The target is PurS from Actinomycetota, a subunit of phosphoribosylformylglycinamidine synthase, an enzyme of purine biosynthesis. The site considered here consists largely of two loop segments, with neighbouring residues from helices and a strand.

Target sequence: MATMLFSVQVEVSLREGVADPQGATVERSLPHLGFDGVRGVRVGKSIRFEVEAADEGSARREVDDLCRRFLTNPVIEDSSITITTAEAIDAAAAAAAAGG

The binder is a helical minibinder of 94 residues.

Starting sequence: SYIDDYLKAILKKLKEEASEILEDIIEDLEENEDLSPSQRLDYMAKIFNLKQNIDYIDFQIEALENGESEEVNPKLIEDLGDYISDLQESFYNQ

Predicted starting complex, target first:
């Protein structure tokens, strides 16, 4: 069976109400650098990868499972998943792989 | 306050439970040759999450000890407890 290549981006952020020591450290440092009007700094992760699957539904199920089981800490983090269609990525991915 | 002492006691108990299961999962990952690749991935994720959770618990305890109780979220303490309880059931009762 043919498989398709999907580009995935997972944005991971701390859940609402979870303290962010790293964000607080950045926020406290900014006035010393002349940025006095910055507040609410929150630090997150952007995780990007490709997945091979038969269709977008299969890709989403696998990525949902990967996010829940591995890529996020379900107690302290939320995630937002973006999957780019295989047709848009297939041409770009093939060109990049041939050039590599 | 007495509320802070209560929360701190809960957090210390959660840390003990998380640390115990963390050690047991690490040992099983290292010694159990029957684990499938999927099970190994699951264990690695649990280990990473438990280490993060323990660090967060320590942060909350330190905040309470420093009088910074507004940095502590009781709902998230409950969520930590639920996570650890579910993990204990899945790991020890299989």
């Amino acid at each position: 069976m043919a498989t398709m290549l999907f580009s995935v981006q997972v944005e991971v952020s701390l859940r609402e109400g979870v303290a962010d020591p790293q964000g607080a450290t950045v926020e406290r440092s900014l006035p010393h650098l002349g940025f006095d009007g910055v507040r609410g700094v929150r630090v997150g992760k952007s995780i990007r990868f490709e997945v091979e699957a038969a269709d977008e539904g299969s890709a989403r199920r696998e990525v949902d499972d990967l996010c829940r089981r591995f890529l996020t800490n379900p107690v302290i983090e939320d995630s937002s998943i973006t999957i780019t269609t295989a047709e848009a990525i297939d041409a770009a991915a093939a060109a990049a792989a041939a050039g590599g | 306050s007495y509320i802070d002492d209560y929360l701190k006691a809960i957090l210390k108990k959660l840390k003990e439970e998380a640390s115990e299961i963390l050690e047991d999962i690490i040992e099983d990952l290292e010694e159990n040759e029957d684990l499938s690749p999927s099970q190994r991935l699951d264990y690695m994720a649990k280990i990473f999450n438990l280490k993060q959770n323990i660090d967060y618990i320590d942060f909350q305890i330190e905040a309470l000890e420093n009088g910074e109780s507004e940095e502590v979220n009781p709902k998230l303490i409950e969520d930590l407890g639920d996570y650890i309880s579910d993990l204990q059931e899945s790991f020890y009762n299989q």

All structures and outcomes here are computed rather than measured, and each change in binding reflects how a model judges that variant's predicted interface. Each mutant is made from, and compared with, the best design so far, called the parent.

## Mutant 1: isoleucine at 79

The edit p.Asp79Ile is expected to weaken binding. In the parent, Asp79 on the binder's third helix forms a salt bridge with target Arg15. Isoleucine has no charge to offer the arginine, which may be why the mutant cannot be placed on the target with confidence.

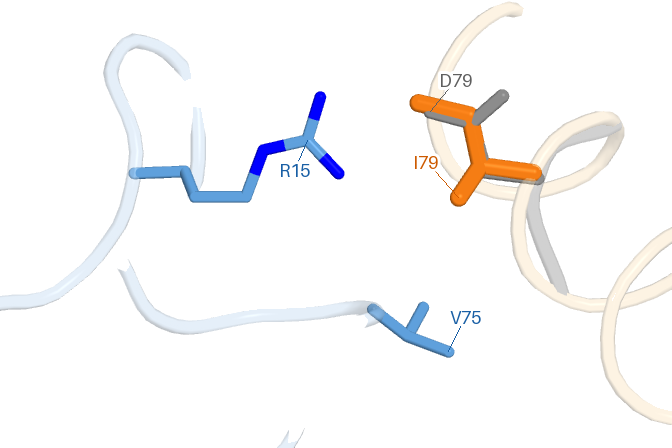
The edit p.Asp79Ile, laid onto the parent's pose, is shown with target Arg15 and Val75, with the old side chain gray, the new one orange and target residues blue. In every panel, a dashed line is a polar contact in that particular model; only those that persist from model to model count as bonds in the text.

## Mutant 2: leucine at 45

Assessed for binding to the target, the p.Ala45Leu mutant is predicted to bind less strongly than the parent. Ala45, on the binder's second helix, rests against target Phe70. With leucine the binding arrangement becomes uncertain, suggesting that a space suited to a methyl group cannot take a large branched side chain.

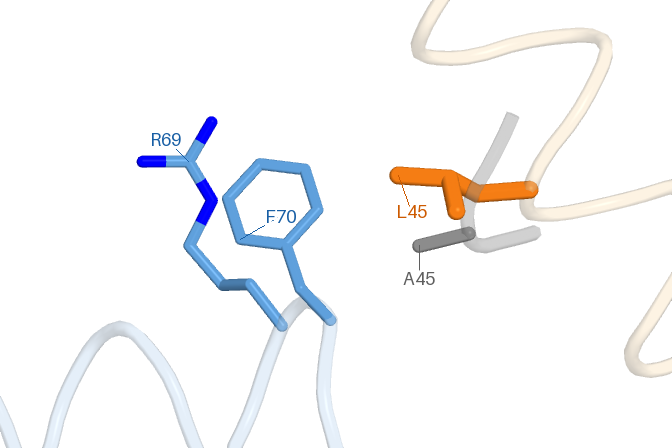
The edit p.Ala45Leu is shown beside target Arg69 and Phe70.

## Mutant 3: threonine at 49

Compared with the parent, p.Asn49Thr produces about equivalent predicted binding. Asn49, on the binder's second helix, lies against target Asn73 and makes a backbone hydrogen bond to it. Threonine only grazes target Thr72, Asn73 and Pro74, so the closer fit of asparagine appears dispensable. The parent is retained.

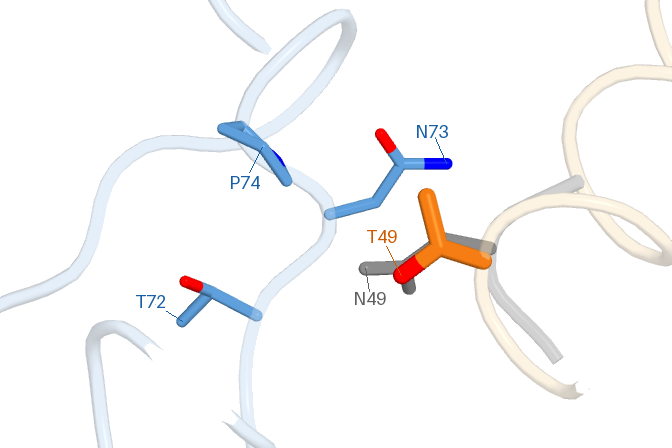
The edit p.Asn49Thr is shown with target Thr72, Asn73 and Pro74.

## Mutant 4: glutamate at 53

The expectation is that p.Asn53Glu leaves binding essentially unchanged. Asn53, on the binder's second helix, hydrogen-bonds to target Asn73. Glutamate keeps that bond and also packs against target Asn73 and Val75, while binder Asn49 gains contact with target Pro74. The added contacts bring no evident advantage, and the edit is not kept.

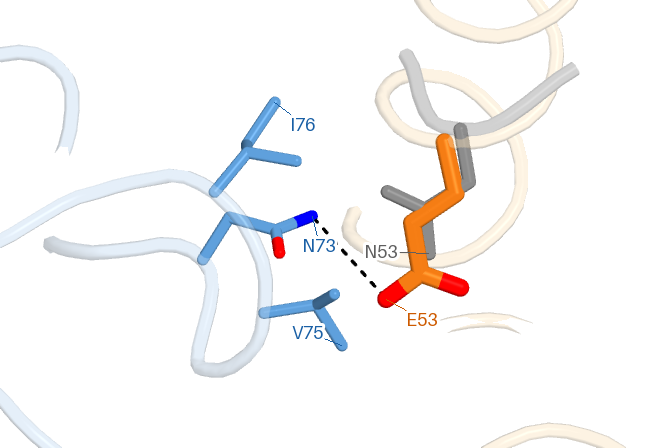
The edit p.Asn53Glu is shown near target Asn73, Val75 and Ile76.

## Mutant 5: serine at 71

The p.Glu71Ser mutant is modelled as binding about as strongly as the parent. Glu71 lies in the binder's loop between the second and third helices and only brushes target Ala19. Serine does the same, so one marginal contact replaces another and the parent stands.

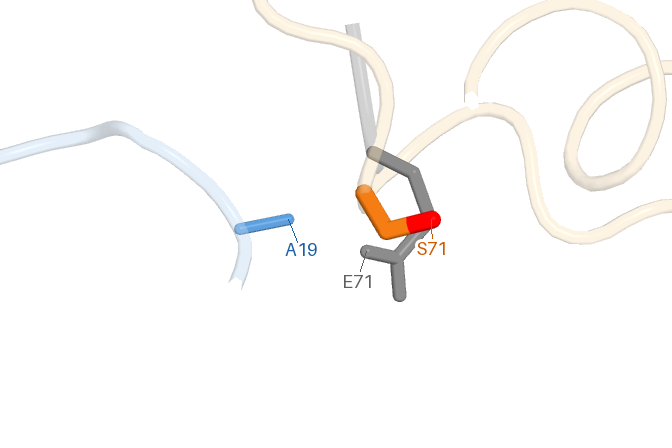
The edit p.Glu71Ser is shown beside target Ala19.

## Mutant 6: glycine at 83

Relative to the parent, p.Tyr83Gly gives looser predicted binding. Tyr83, on the binder's third helix, covers target Pro74 and Val75. Glycine removes the whole side chain and also tends to destabilize helices. Either effect could explain why no reliable bound position emerges.

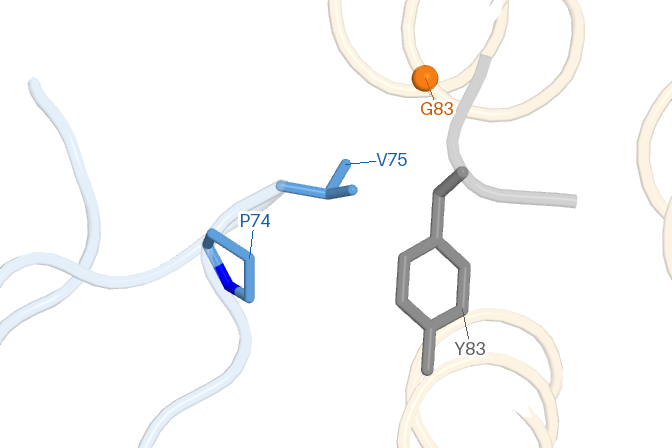
The edit p.Tyr83Gly is shown with target Pro74 and Val75.

## Mutant 7: glutamate at 79

The edit p.Asp79Glu is expected to leave binding much as it is. Glutamate is longer than aspartate by a methylene group but still forms the salt bridge with target Arg15. Charge seems to matter more than exact reach, plausibly because arginine is flexible. The parent keeps its aspartate.

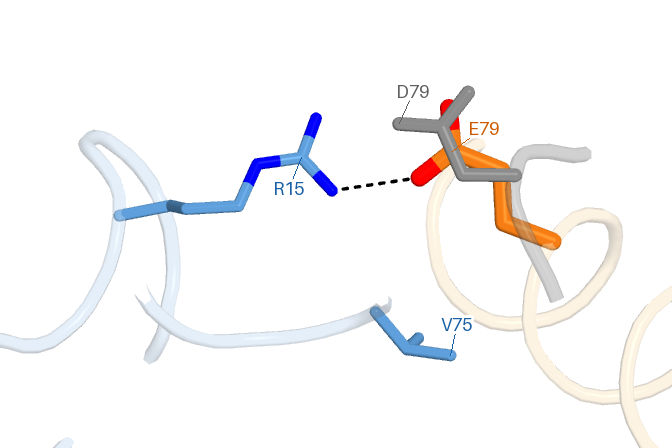
The edit p.Asp79Glu is shown near target Arg15 and Val75.

## Mutant 8: phenylalanine at 53

For the p.Asn53Phe mutant, computed binding is weaker than the parent's. Phenylalanine cannot reproduce the hydrogen bond from binder Asn53 to target Asn73, and the complex is no longer confidently defined. The lost bond or the bulk of the rigid ring could be responsible, and this mutant alone cannot separate the two.

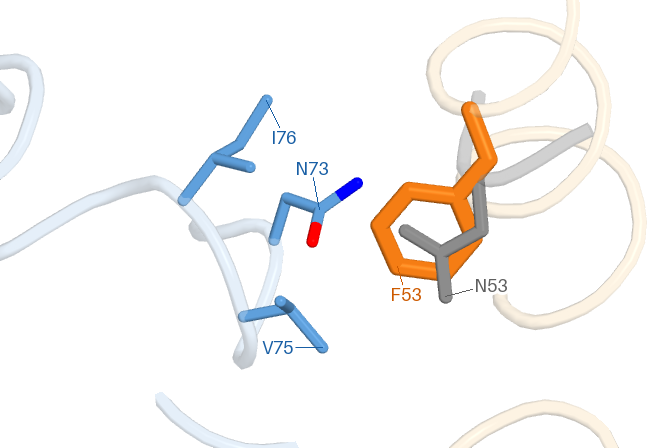
The edit p.Asn53Phe is shown with target Asn73, Val75 and Ile76.

## Mutant 9: tryptophan at 59

Set against the parent, p.Phe59Trp produces comparable predicted binding. Either aromatic side chain at this position on the binder's second helix lies against target Ala19 and Pro21. Binder Tyr56 also gains a hydrogen bond to the backbone of target Ala19. The larger ring appears tolerated without being useful, and it is not carried forward.

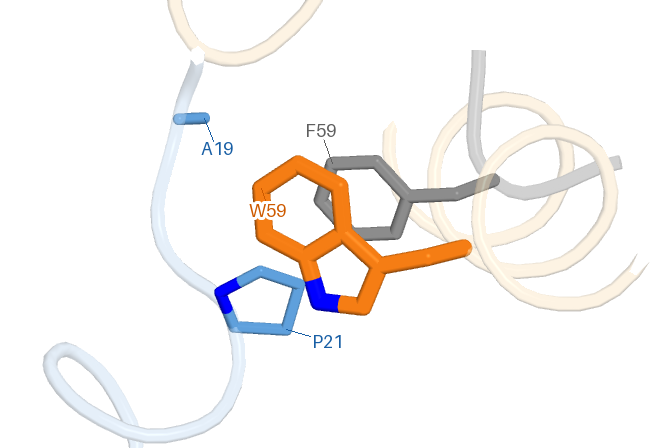
The edit p.Phe59Trp is shown beside target Ala19 and Pro21.

## Mutant 10: alanine at 80

The prediction is that p.Leu80Ala makes little difference to binding. Leu80, on the binder's third helix, packs against target Val75, which alanine scarcely reaches. Binder Asn53 now contacts that valine and may partly compensate. The leucine stays in the parent.

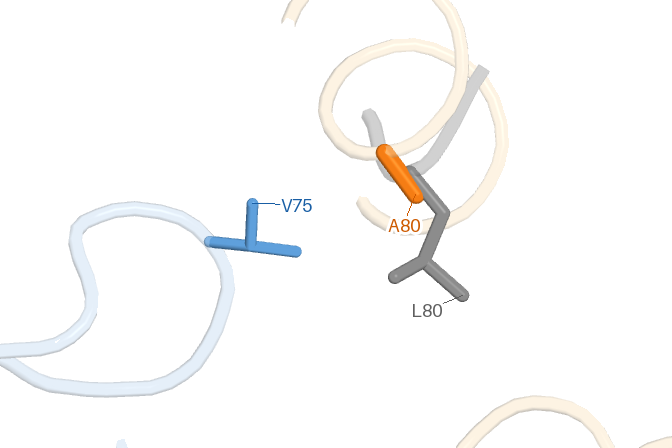
The edit p.Leu80Ala is shown with target Val75.

## Mutant 11: serine at 52, phenylalanine at 73

The mutant combining p.Gln52Ser and p.Asn73Phe is predicted to bind less strongly than the parent. Gln52, on the binder's second helix, hydrogen-bonds to target Asn73, while the binder's own Asn73, in a loop, bonds to the backbone of target Gly17. The mutant has no dependable placement. Serine may be too short for the first bond, and phenylalanine has no polar side-chain group for the second, but the loss cannot be assigned to either edit.

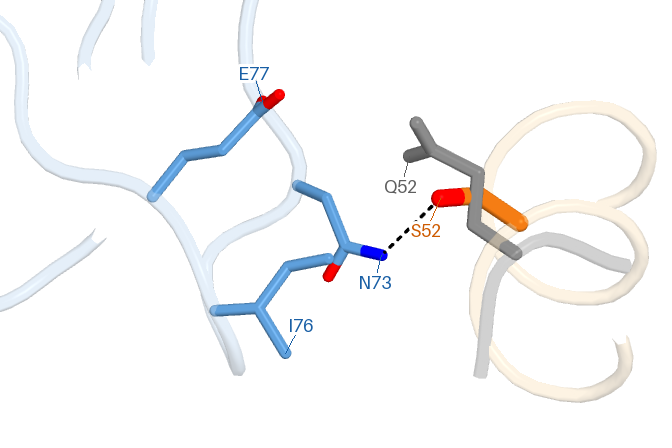
The edit p.Gln52Ser is shown near target Asn73, Ile76 and Glu77.

## Mutant 12: histidine at 52, phenylalanine at 53

Together, p.Gln52His and p.Asn53Phe produce looser modelled binding than the parent's. Both binder amides that hydrogen-bond to target Asn73 from these positions give way to rings, and the docking becomes uncertain. Since p.Asn53Phe is unfavorable alone, the result says little about histidine.

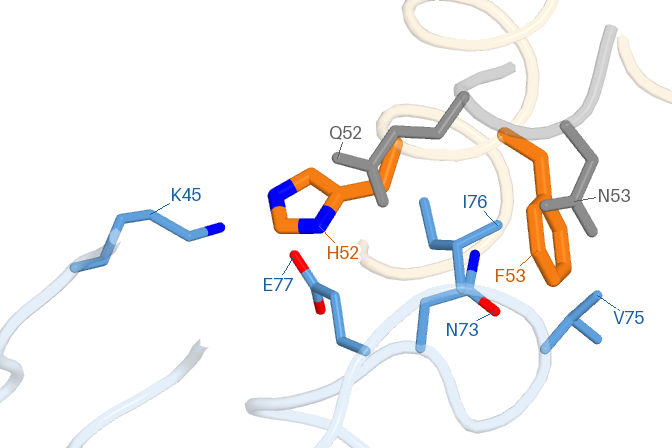
The edits p.Gln52His and p.Asn53Phe are shown with target Lys45, Asn73, Val75, Ile76 and Glu77.

## Mutant 13: glutamine at 83

The edit p.Tyr83Gln is expected to weaken binding. The binder loses the ring that covers target Pro74 and Val75, and its position on the target is left in doubt. Glutamine, unlike glycine, suits a helix well, so lost packing is the likelier explanation for both replacements of this tyrosine.

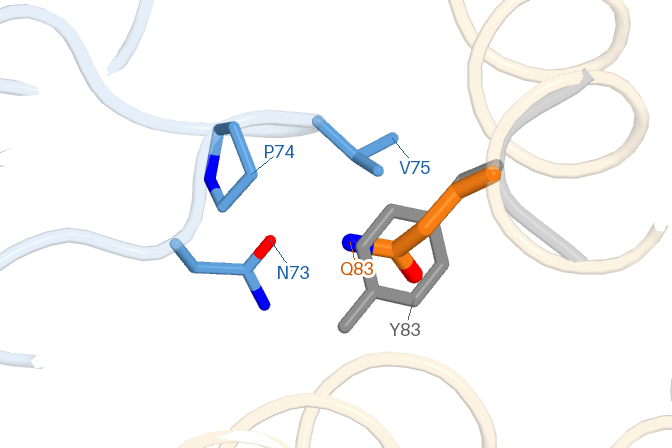
The edit p.Tyr83Gln, laid onto the parent's pose, is shown with target Asn73, Pro74 and Val75.

## Mutant 14: glutamate at 4

The p.Asp4Glu mutant is computed to bind about as strongly as the parent. Neither residue, on the binder's first helix, makes lasting contact with the target. The edit preserves charge away from the interface, and the parent is retained.

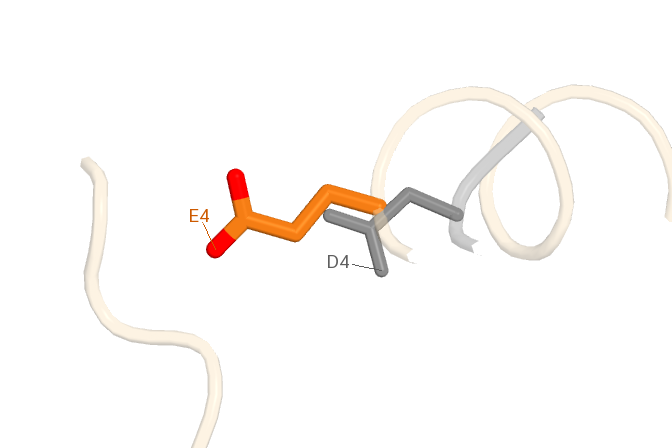
The edit p.Asp4Glu is shown with no target residue near enough to draw.

## Mutant 15: tyrosine at 79

Compared with the parent, p.Asp79Tyr yields looser predicted binding. Neutral tyrosine cannot replace the salt bridge to target Arg15, and no trustworthy complex results. With isoleucine also disfavored and glutamate tolerated, this parent appears to need an acid here.

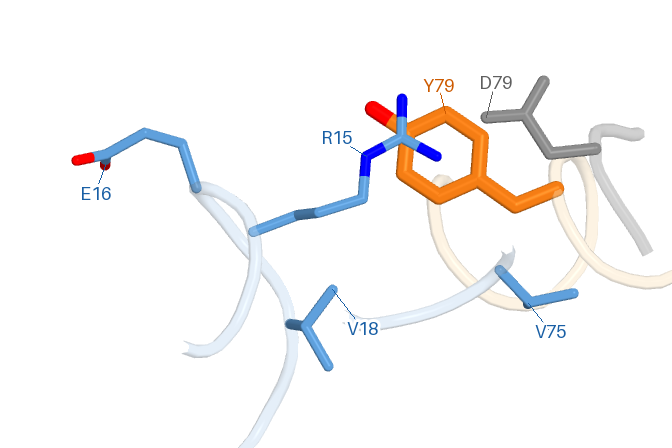
The edit p.Asp79Tyr is shown near target Arg15, Glu16, Val18 and Val75.

## Mutant 16: leucine at 71

The expectation is that p.Glu71Leu strengthens binding. Leucine in the binder's loop packs against target Ala19, which glutamate and serine only skim, and a nonpolar side chain is plausibly the better partner for that methyl group. Binder Tyr56 also gains contact with target Pro21 and a hydrogen bond to the backbone of target Ala19. That bond appears without benefit in p.Phe59Trp, so the new packing is the likelier cause. This mutant becomes the parent.

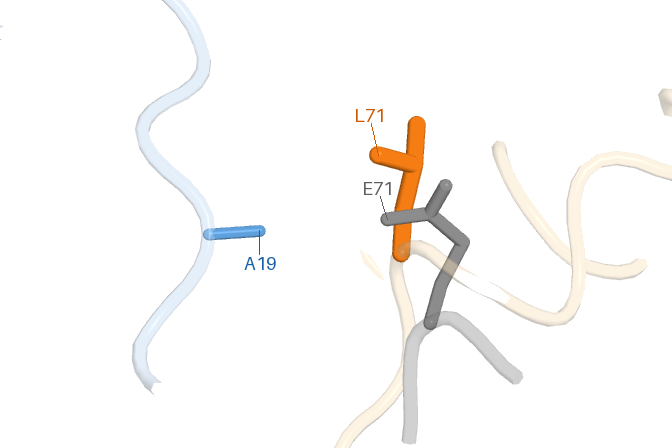
The edit p.Glu71Leu is shown beside target Ala19.

## Mutant 17: leucine at 53

The p.Asn53Leu mutant is predicted to bind more strongly than the parent. It exchanges the hydrogen bond to target Asn73 for packing against target Asn73, Val75 and Ile76. Elsewhere, binder Phe59 gains contact with target Asp20, and binder Tyr83 regains contact with target Pro74.

The hydrogen bond thus seems expendable, which points to size or shape as the difficulty with phenylalanine. Leucine may fit where the ring does not, while matching the target's valine and isoleucine better than asparagine or glutamate can. The new parent carries both Leu53 and Leu71.

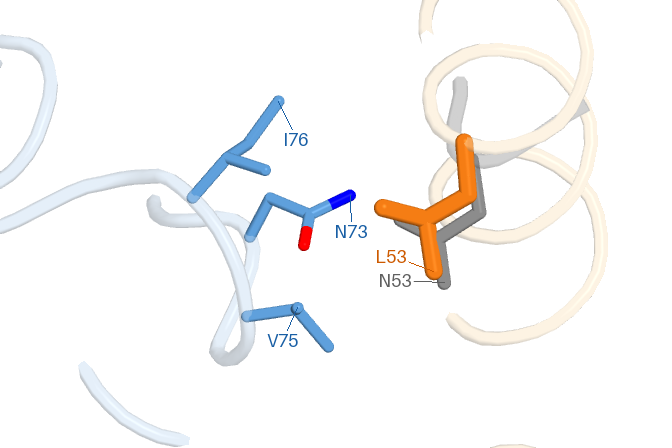
The edit p.Asn53Leu is shown with target Asn73, Val75 and Ile76.

## Mutant 18: asparagine at 53, alanine at 71

Relative to the parent, p.Leu53Asn with p.Leu71Ala produces far looser predicted binding. Binder Asn53 recovers its hydrogen bond to target Asn73 but gives up the leucine's packing, and binder Ala71 hardly reaches target Ala19. A new contact between binder Gln52 and target Ile76 does not make up the difference. The result is consistent with both leucines contributing, although their shares cannot be separated here. The parent keeps both.

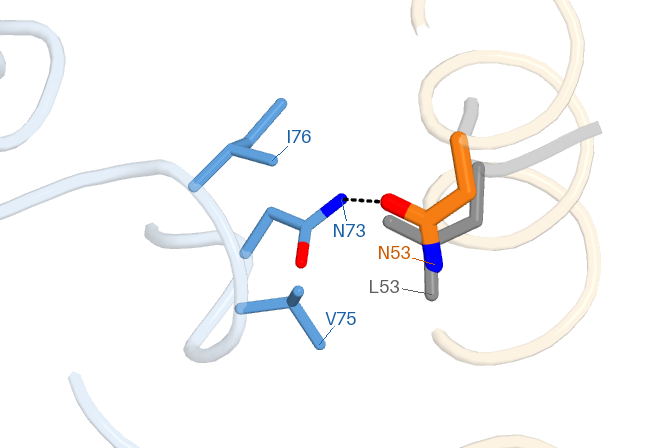
The edit p.Leu53Asn is shown near target Asn73, Val75 and Ile76.

## Mutant 19: glycine at 45, asparagine at 48

The edits p.Ala45Gly and p.Phe48Asn together are expected to strengthen binding. Both lie on the binder's second helix. Whereas Ala45 packs against target Phe70, Gly45 only grazes target Arg69 and Phe70. Binder Phe48 has no steady target contact, and its replacement lightly touches target Phe70.

The new packing comes from neighbours: binder Leu41 meets target Arg69, binder Met44 meets target Phe70, and binder Gln52 meets target Ile76. Smaller side chains may let the helix settle closer, which would agree with the result for p.Ala45Leu, but neither edit is examined alone. Both are carried forward.

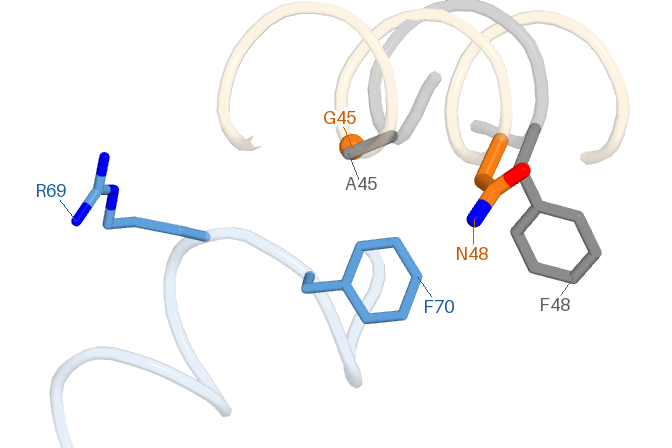
The edits p.Ala45Gly and p.Phe48Asn are shown with target Arg69 and Phe70.

## The resulting design and the target's preferences

The best design of the series is mutant 19, which carries p.Ala45Gly, p.Phe48Asn, p.Asn53Leu and p.Glu71Leu. Its predicted binding is far better than that of the starting design, and its interface is modelled with confidence.

Final sequence: SYIDDYLKAILKKLKEEASEILEDIIEDLEENEDLSPSQRLDYMGKINNLKQLIDYIDFQIEALENGESELVNPKLIEDLGDYISDLQESFYNQ

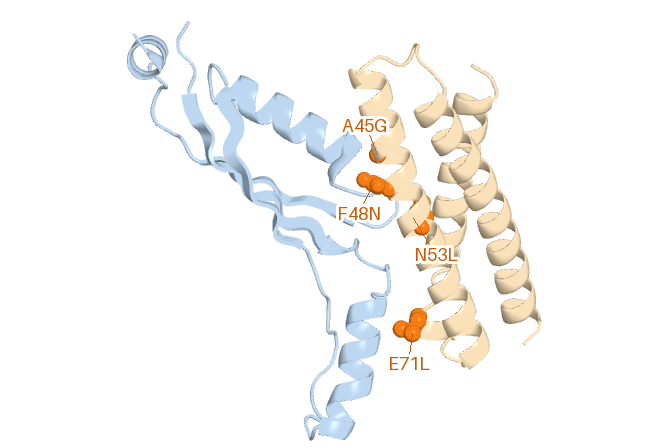
The whole final complex is shown with the target pale blue, the binder pale orange and the side chains that differ from the start as orange spheres.

The predictions favor a binder that covers the nonpolar parts of both target loops. On one loop, target Pro74, Val75 and Ile76 are served by an aromatic ring at binder position 83 and leucine at 53. On the other, target Val18, Ala19 and Pro21 are served by leucine at binder position 71 and either phenylalanine or tryptophan at 59, alongside binder Tyr56 and Leu76, which are never varied. Near target Phe70, the favored arrangement pairs binder Gly45 with Asn48 and leaves the packing to binder Leu41 and Met44.

Polar contacts surround this packing. In the final model, binder Gln52 hydrogen-bonds to target Asn73 and Glu77, and binder Asn73 to the backbone of target Gly17. Binder Ser38 and Asp42 engage target Arg69, and binder Glu68 pairs with target Arg28, though none of these polar positions is varied alone. An acid at binder position 79 is favored in the starting design and is retained, although its salt bridge to target Arg15 is not among the final contacts.

The predictions disfavor leucine at binder position 45, phenylalanine at 53, bulky neutral residues at 79, loss of the ring at 83, and the joint removal of the amides at 52 and 73. Overall, they favor nonpolar side chains sized to fit against the target's loops, with little bulk where the binder's second helix passes target Phe70.